# Fitting a minibinder to an archaeal tRNA methyltransferase

How does a small protein cover a surface where greasy side chains lie among charged ones, without burying a charge unpaired? That is the problem posed by a helix and its neighbouring strands in tRNA(Phe) 7-((3-amino-3-carboxypropyl)-4-demethylwyosine(37)-N(4))-methyltransferase from Archaeoglobus fulgidus.

Target sequence: MMWEQFKKEKLRGYLEAKNQRKVDFDIVELLDLINSFDDFVTLSSCSGRIAVVDLEKPGDKASSLFLGKWHEGVEVSEVAEAALRSRKVAWLIQYPPIIHVACRNIGAAKLLMNAANTAGFRRSGVISLSNYVVEIASLERIELPVAEKGLMLVDDAYLSYVVRWANEKLLKGKEKLGRLQEALESLQRENAYCSD

Starting binder, 94 residues: GEALEEFREELRREIRRERRERKDEISFDVEDPKLLRLAEEFVELLVEVNSDYIDEEEYKIRGVGVEEEDGKLVIYIRFKNGEYYAKIDKNEDY

Predicted complex (target, then binder):
């Protein structure tokens, strides 16, 4: 498939998802910017979140249930209330931001990976055989059990500590996304002066 | 130039060595065309990323892995200041 046709298809999917509010609101500006480059198209994204998930063991997605989900910092009381609704084990999970971007060629992938590295995404990179898909992500996350069957496993001091840590990691991920946007804006200004 | 060609060849050697050492630990043939193509594309990507002047310590390979994770073939190379990886789903045409 020609790049232009591929990008047109994936961009249509992104725009549809955006119109249906399936894209995290706080990352839309960055995704629009990425997609404004001829050589990029976004395939998937998550701006990062904190969640309380009810599941027996890490990785048991088939039986998991979100008891609470937040795309911004969360209060300890909100986490506790969600955890008390657990019927299995309530896990406090902080998810890093992740963006998958298809690139027209290896030079475009280089440009994007360098921008991501400058922004603080130093361990991200995915290559497809067809479209040089770059994964921009921090792979570190928090994943901790906090309650079992509606009974807290941890005291208030511990919960407060880990919630603050989760909020700090969430905000650091958002800061990296902001720096990525700044790097790409700088490149866009250079391209505007050099186009045609 | 000459330093980048030496870097390219070193990357190729280290990935080939790791593939051979993991032959019995992964569920696919070390000569699988998808793995070989992934390895070559990954080498070219790393050469492109580091095509400017590069300190010898920045290019010193600190770790290499060829692995299978969640149905994906994964190659990673760790350097002083970071780790790069490439992966492809075994069952998808990328």

The binder meets the target mainly through its second helix and third strand. All structures and binding effects here are computed, with none measured experimentally. Each mutant is built from, and compared with, the best design so far, called the reference.

## E44F

Does E44F make the binder–target association less stable? No, predicted stability is about the same. Glu44, in the binder's second helix, only grazes target Ile106, and phenylalanine finds no lasting partner, so its ring apparently adds little buried surface. Nearby contacts shift, but the starting design remains the reference.

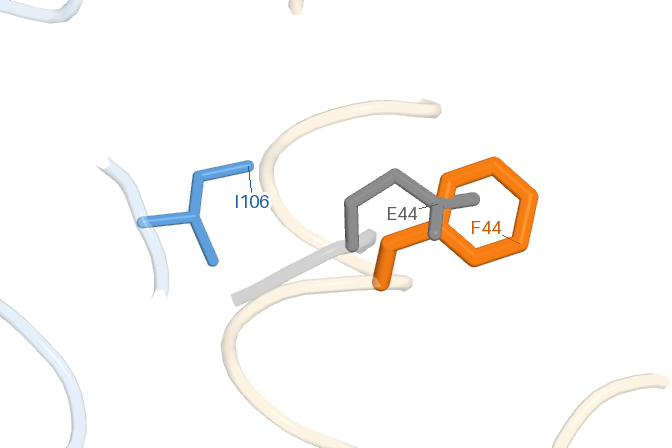
E44F beside target Ile106, with the old side chain in gray, the new one in orange and the target in blue. Only one of the repeated predictions is pictured each time, with dashes for its possible hydrogen bonds; only those that persist from model to model count as bonds in the text.

## G82Y+Y85F

Would G82Y+Y85F bind the target less well than the reference? No, it is predicted to bind better. In a binder loop, Gly82 hardly reaches target Arg122, whereas tyrosine rests against both Arg122 and Asn117.

On the third strand, Phe85 gives up tyrosine's hydrogen bond to target Glu135 but still lies against Arg123, Ser124, Gly125 and Glu135. It adds contact with target Ile127 and a backbone hydrogen bond with Val126. Broader coverage and better strand pairing could each help, although neither mutation is tested alone. Both carry forward.

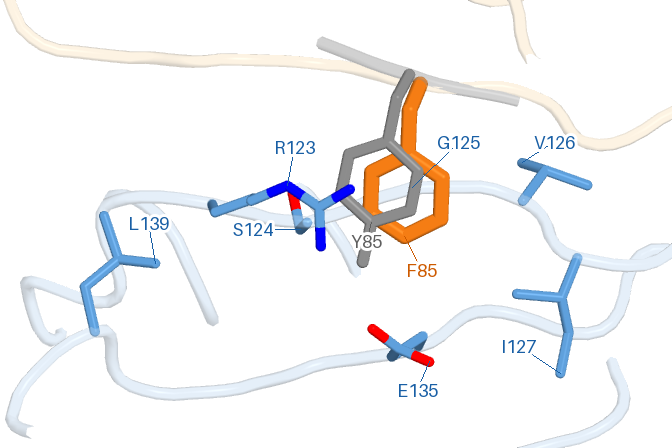
Y85F with the target stretch from Arg123 to Ile127, plus Glu135 and Leu139.

## E41R+Y59K

How does E41R+Y59K alter the way the binder recognises the target? Predicted recognition is essentially unchanged. Glu41, in the second helix, only brushes target Leu129, while the longer arginine hydrogen-bonds to that residue's backbone and to target Tyr132. Binder loop position 59 has no regular partner either way. Lost packing against target Met113 and Ile127 may offset the new bonds. Neither mutation is kept.

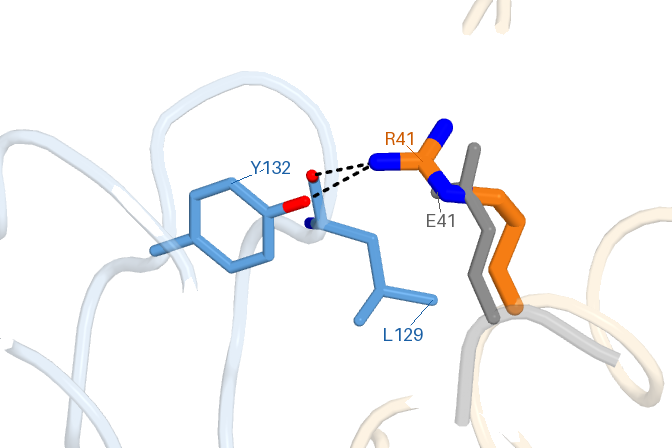
E41R with target Leu129 and Tyr132.

## E48W+S51Y

What's the verdict on E48W+S51Y? Unfavourable, with far weaker predicted binding. In the reference's second helix, Glu48 forms a salt bridge with target Lys110, and Ser51 hydrogen-bonds to the same lysine. The aromatic replacements remove a complementary charge and add bulk, plausibly a poor match for that site. The mutant cannot be placed reliably, so its contacts are unknown, and it is dropped.

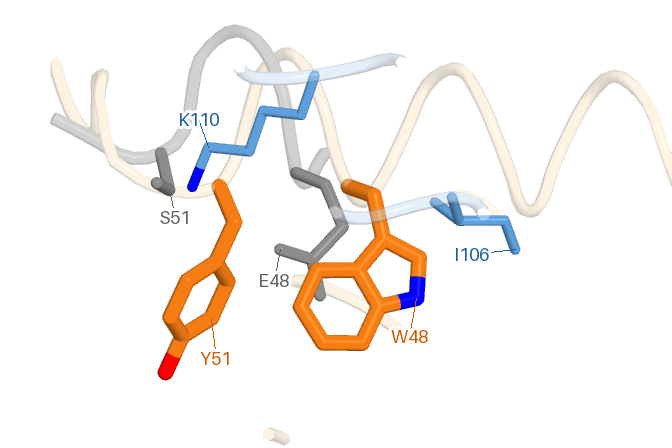
E48W+S51Y with target Ile106 and Lys110.

## L45E+F85Y

Does L45E+F85Y make the association less stable? Yes, it is predicted to be far less stable, and no dependable arrangement emerges. Binder Leu45 normally reaches from the second helix to target Ile106, Met113 and Val126, a hydrophobic patch where a carboxylate would be costly to bury. F85Y restores a strand residue that the starting design accommodates, making L45E the likelier culprit, though this is not isolated. The reference stands.

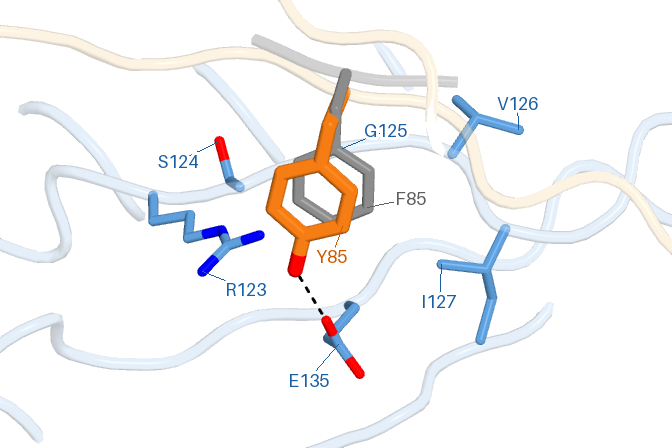
F85Y with target Arg123 through Ile127 and Glu135.

## V49I+E83D

Would V49I+E83D bind less well than the reference? No, it is expected to bind about as well. In the second helix, Val49 touches target Lys110 and Met113, while isoleucine keeps only Lys110. On the third strand, Asp83 preserves Glu83's backbone hydrogen bonds with target Arg122 and Ser124, but the salt bridge to Arg123 becomes simple contact. A new bridge from binder Lys87 to target Glu135 may compensate. The pair is set aside.

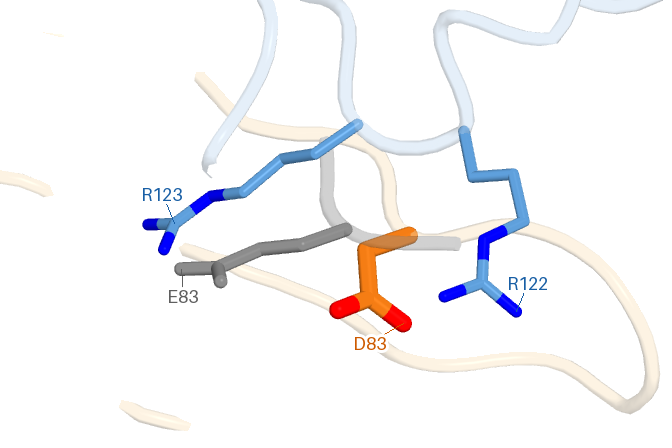
E83D with target Arg122 and Arg123.

## E41R

How does E41R alone alter recognition? Modelled recognition stays about the same. Binder Arg41 again hydrogen-bonds to target Tyr132 and the Leu129 backbone, and it also leans against Leu129, while binder Phe85 loses touch with target Ile127. The new hydrogen bonds may do little more than replace bonds to water. The reference is unchanged.

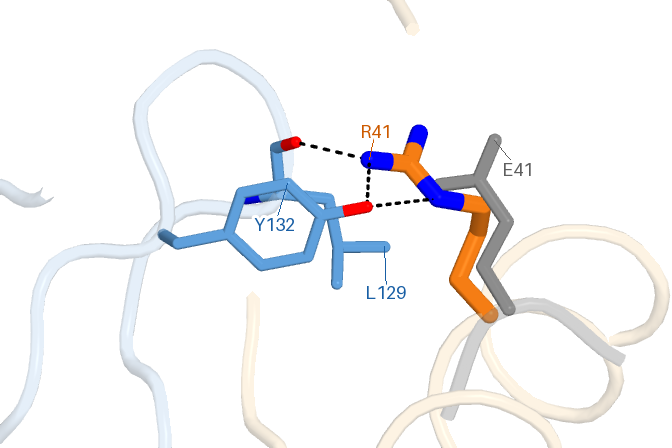
E41R beside Leu129 and Tyr132 of the target.

## E83K+F85W

What's the verdict on E83K+F85W? Unfavourable: predicted binding weakens, and the binder's placement becomes uncertain. Both positions lie on the third strand. Lysine puts a positive charge where Glu83 pairs with target Arg123, and tryptophan needs more room than Phe85 along the target strand. Repulsion, crowding or both could be responsible. Neither mutation is retained.

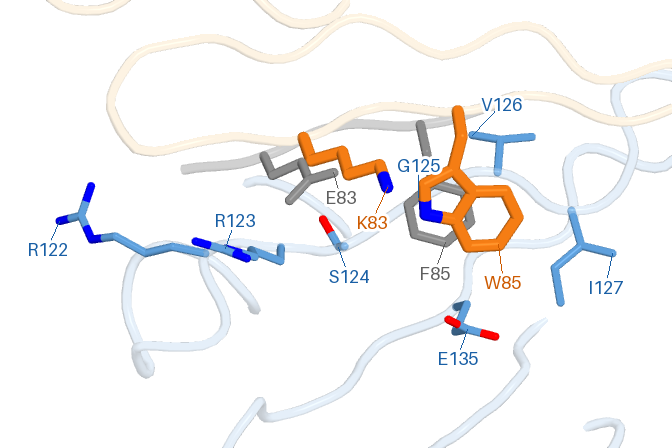
E83K+F85W with target Arg122 through Ile127 and Glu135.

## Y84L

Does Y84L make the association less stable? Yes, computed stability falls. On the third strand, Tyr84 lies against target Met113 and hydrogen-bonds to Asn117. Leucine merely skims target Met113 and Ser124, and salt bridges gained elsewhere do not rescue it. The site seems to reward tyrosine's combination of a broad ring and a polar tip, so Tyr84 stays.

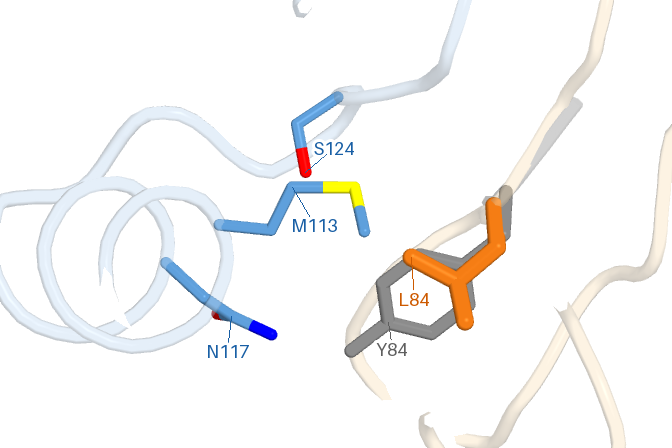
Y84L with target Met113, Asn117 and Ser124.

## E41R+N50M

Would E41R+N50M bind less well than the reference? No, it is predicted to bind better. Binder Arg41 makes the same contacts with target Leu129 and Tyr132 as it does alone. Since E41R by itself is neutral, the gain points to N50M, at least in this pairing. Yet neither asparagine nor methionine at this second-helix position holds a target contact, so the contacts do not explain it. Both mutations join the reference.

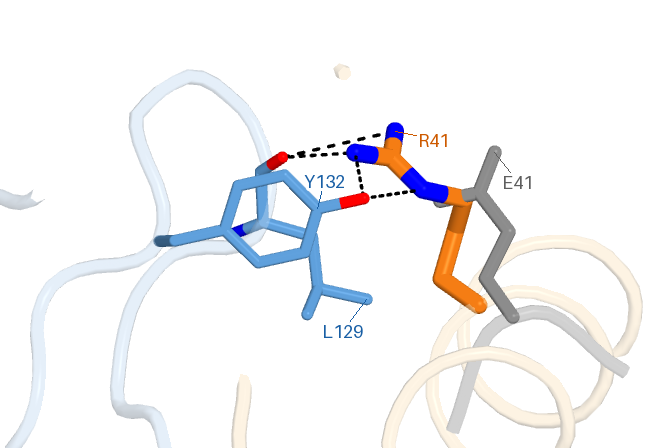
E41R next to target Leu129 and Tyr132.

## E58A+I61V

How does E58A+I61V alter recognition? It is predicted to change little. Neither binder loop position engages the target before or after shortening. Binder Tyr84 gains packing against target Asn117, while binder Arg41 loses its hydrogen bonds, again suggesting that those bonds are not decisive. The mutant is not adopted.

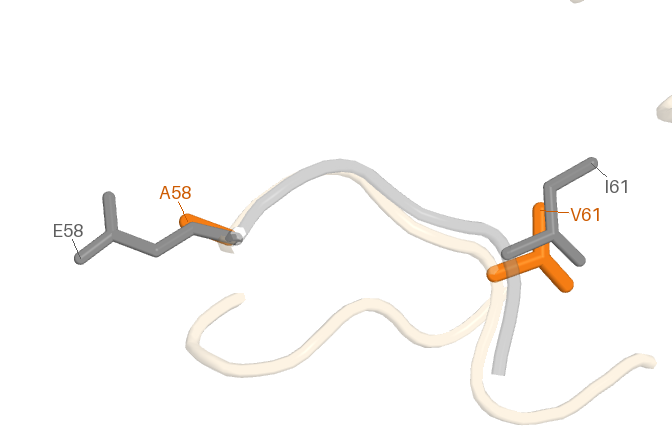
E58A+I61V, with no target residue near enough to draw.

## E48Y+D52Y

What's the verdict on E48Y+D52Y? Strongly unfavourable, with much weaker predicted binding and no trustworthy bound structure. In the reference, helix residue Glu48 contacts target Ile106 and Lys110, and loop residue Asp52 forms a salt bridge with Lys110. As with E48W+S51Y, replacing this lysine's polar partners with rings appears costly, though the individual effects remain unresolved. Both acids stay.

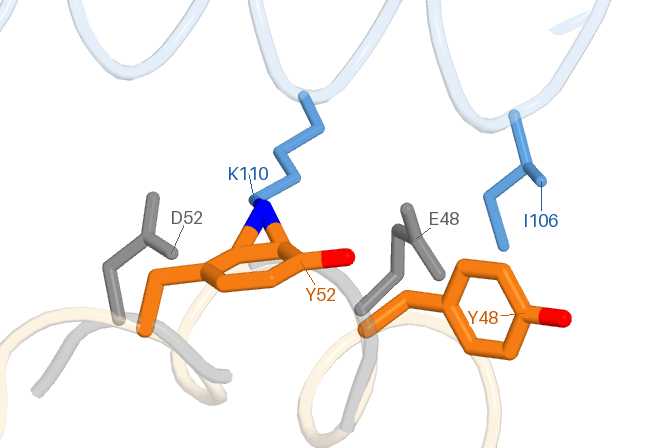
E48Y+D52Y with target Ile106 and Lys110.

## R22K

Does R22K make the association less stable? No, modelled stability is about the same. This first-helix mutation preserves the positive charge, and neither side chain has a lasting target partner. Contacts come and go elsewhere with no clear net effect, and the reference is retained.

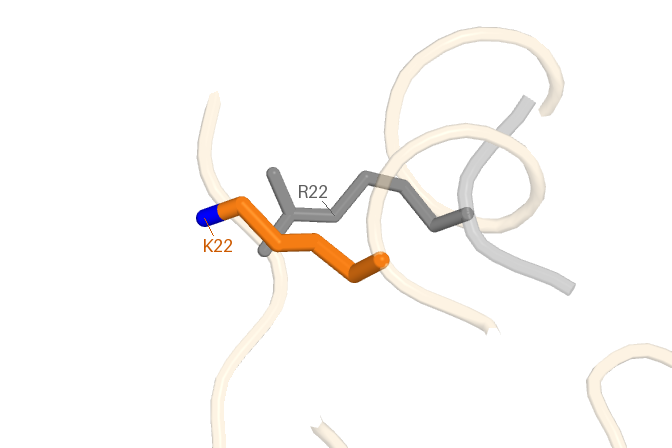
R22K, with no target residue close enough to show.

## Y53H+A86Y

Would Y53H+A86Y bind less well than the reference? Yes, far less well, by prediction. Binder loop position 53 only grazes target Asn114 with either side chain. On the third strand, Ala86 scarcely meets target Val126, while tyrosine presses against Val126 and Leu129. However, binder Leu38 loses its contact with target Leu129, and binder Arg41 loses its hydrogen bonds. The ring may displace the second helix, although Y53H could also contribute. The pair is discarded.

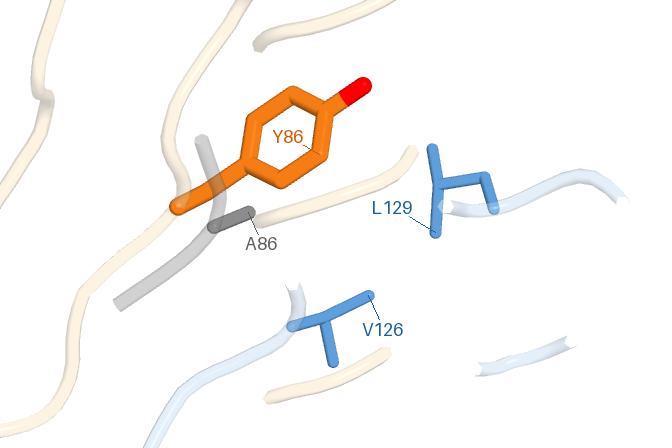
A86Y with target Val126 and Leu129.

## R22K+I77V

How does R22K+I77V alter recognition? Predicted recognition improves greatly. Neither position 22 in the first helix nor position 77 in the second strand keeps a target contact, before or after. Because R22K alone is neutral, I77V appears to make the difference, possibly together with it. Binder Phe42 and Ala86 now settle against target Leu129 as binder Tyr94 leaves it, so the smaller valine may let the fold adjust around that leucine. Both mutations carry forward.

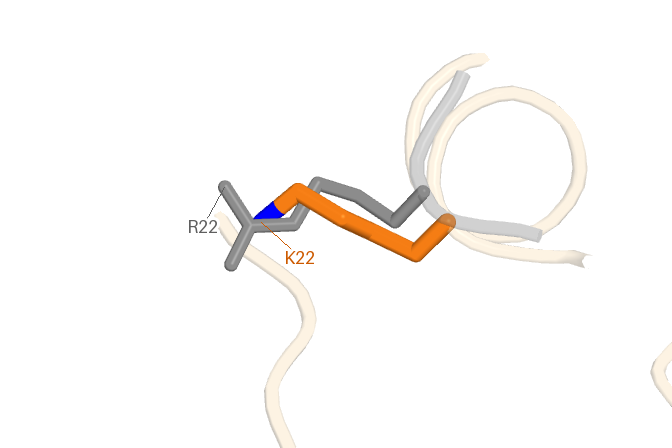
The R22K site, with no target residue within drawing range.

## R19L

What's the verdict on R19L? Favourable: predicted binding improves. Neither arginine nor leucine at this first-helix position has a persistent target contact, so the interface offers no explanation. An effect on the binder's own fold is possible. The mutation is kept.

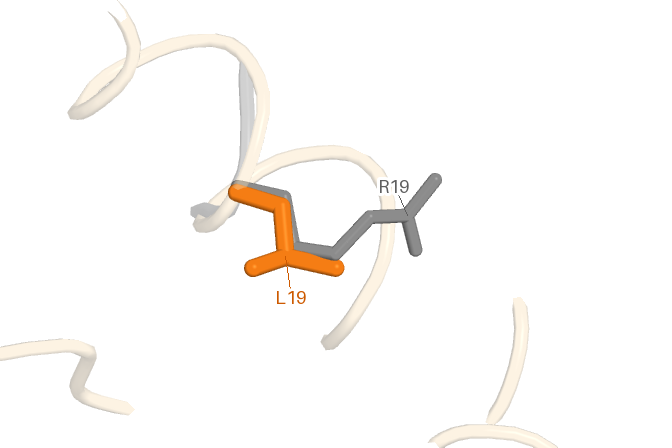
R19L, with no target residue near enough to appear.

## What this target wants from a binder

The best design carries R19L+R22K+E41R+N50M+I77V+G82Y+Y85F. It is predicted to bind far better than the start, with a confidently modelled interface.

Final sequence: GEALEEFREELRREIRRELREKKDEISFDVEDPKLLRLAERFVELLVEVMSDYIDEEEYKIRGVGVEEEDGKLVIYVRFKNYEYFAKIDKNEDY

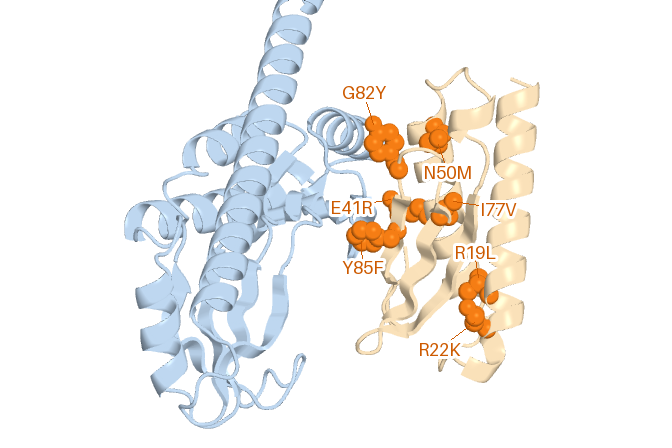
The final complex, with the target in pale blue, the binder in pale orange and the side chains that differ from the start as orange spheres.

The predictions favour a binder strand whose positions 83, 85 and 87 pair with the target backbone at Arg122, Ser124 and Val126. They favour aromatic side chains alongside it: Tyr82 against target Asn117 and Arg122, Tyr84 against target Met113 and Asn117, and Phe85 along the target strand. An acid at binder position 83 suits target Arg123.

Around the second helix, they favour hydrophobic Leu45 on the target's Ile106, Met113 and Val126 patch, with polar Glu48, Ser51 and Asp52 near target Lys110. Binder Leu38, Arg41, Phe42, Ala86 and Ile88 enclose target Leu129.

The modelled losses argue against leucine at binder position 84. Less directly, because the mutations come in pairs, they warn against charge at 45, rings around target Lys110, lysine at 83, tryptophan at 85 and bulk at 86. Extra hydrogen bonds alone need not help, while positions without lasting target contacts deserve attention: here the predictions favour Leu19, Met50 and Val77.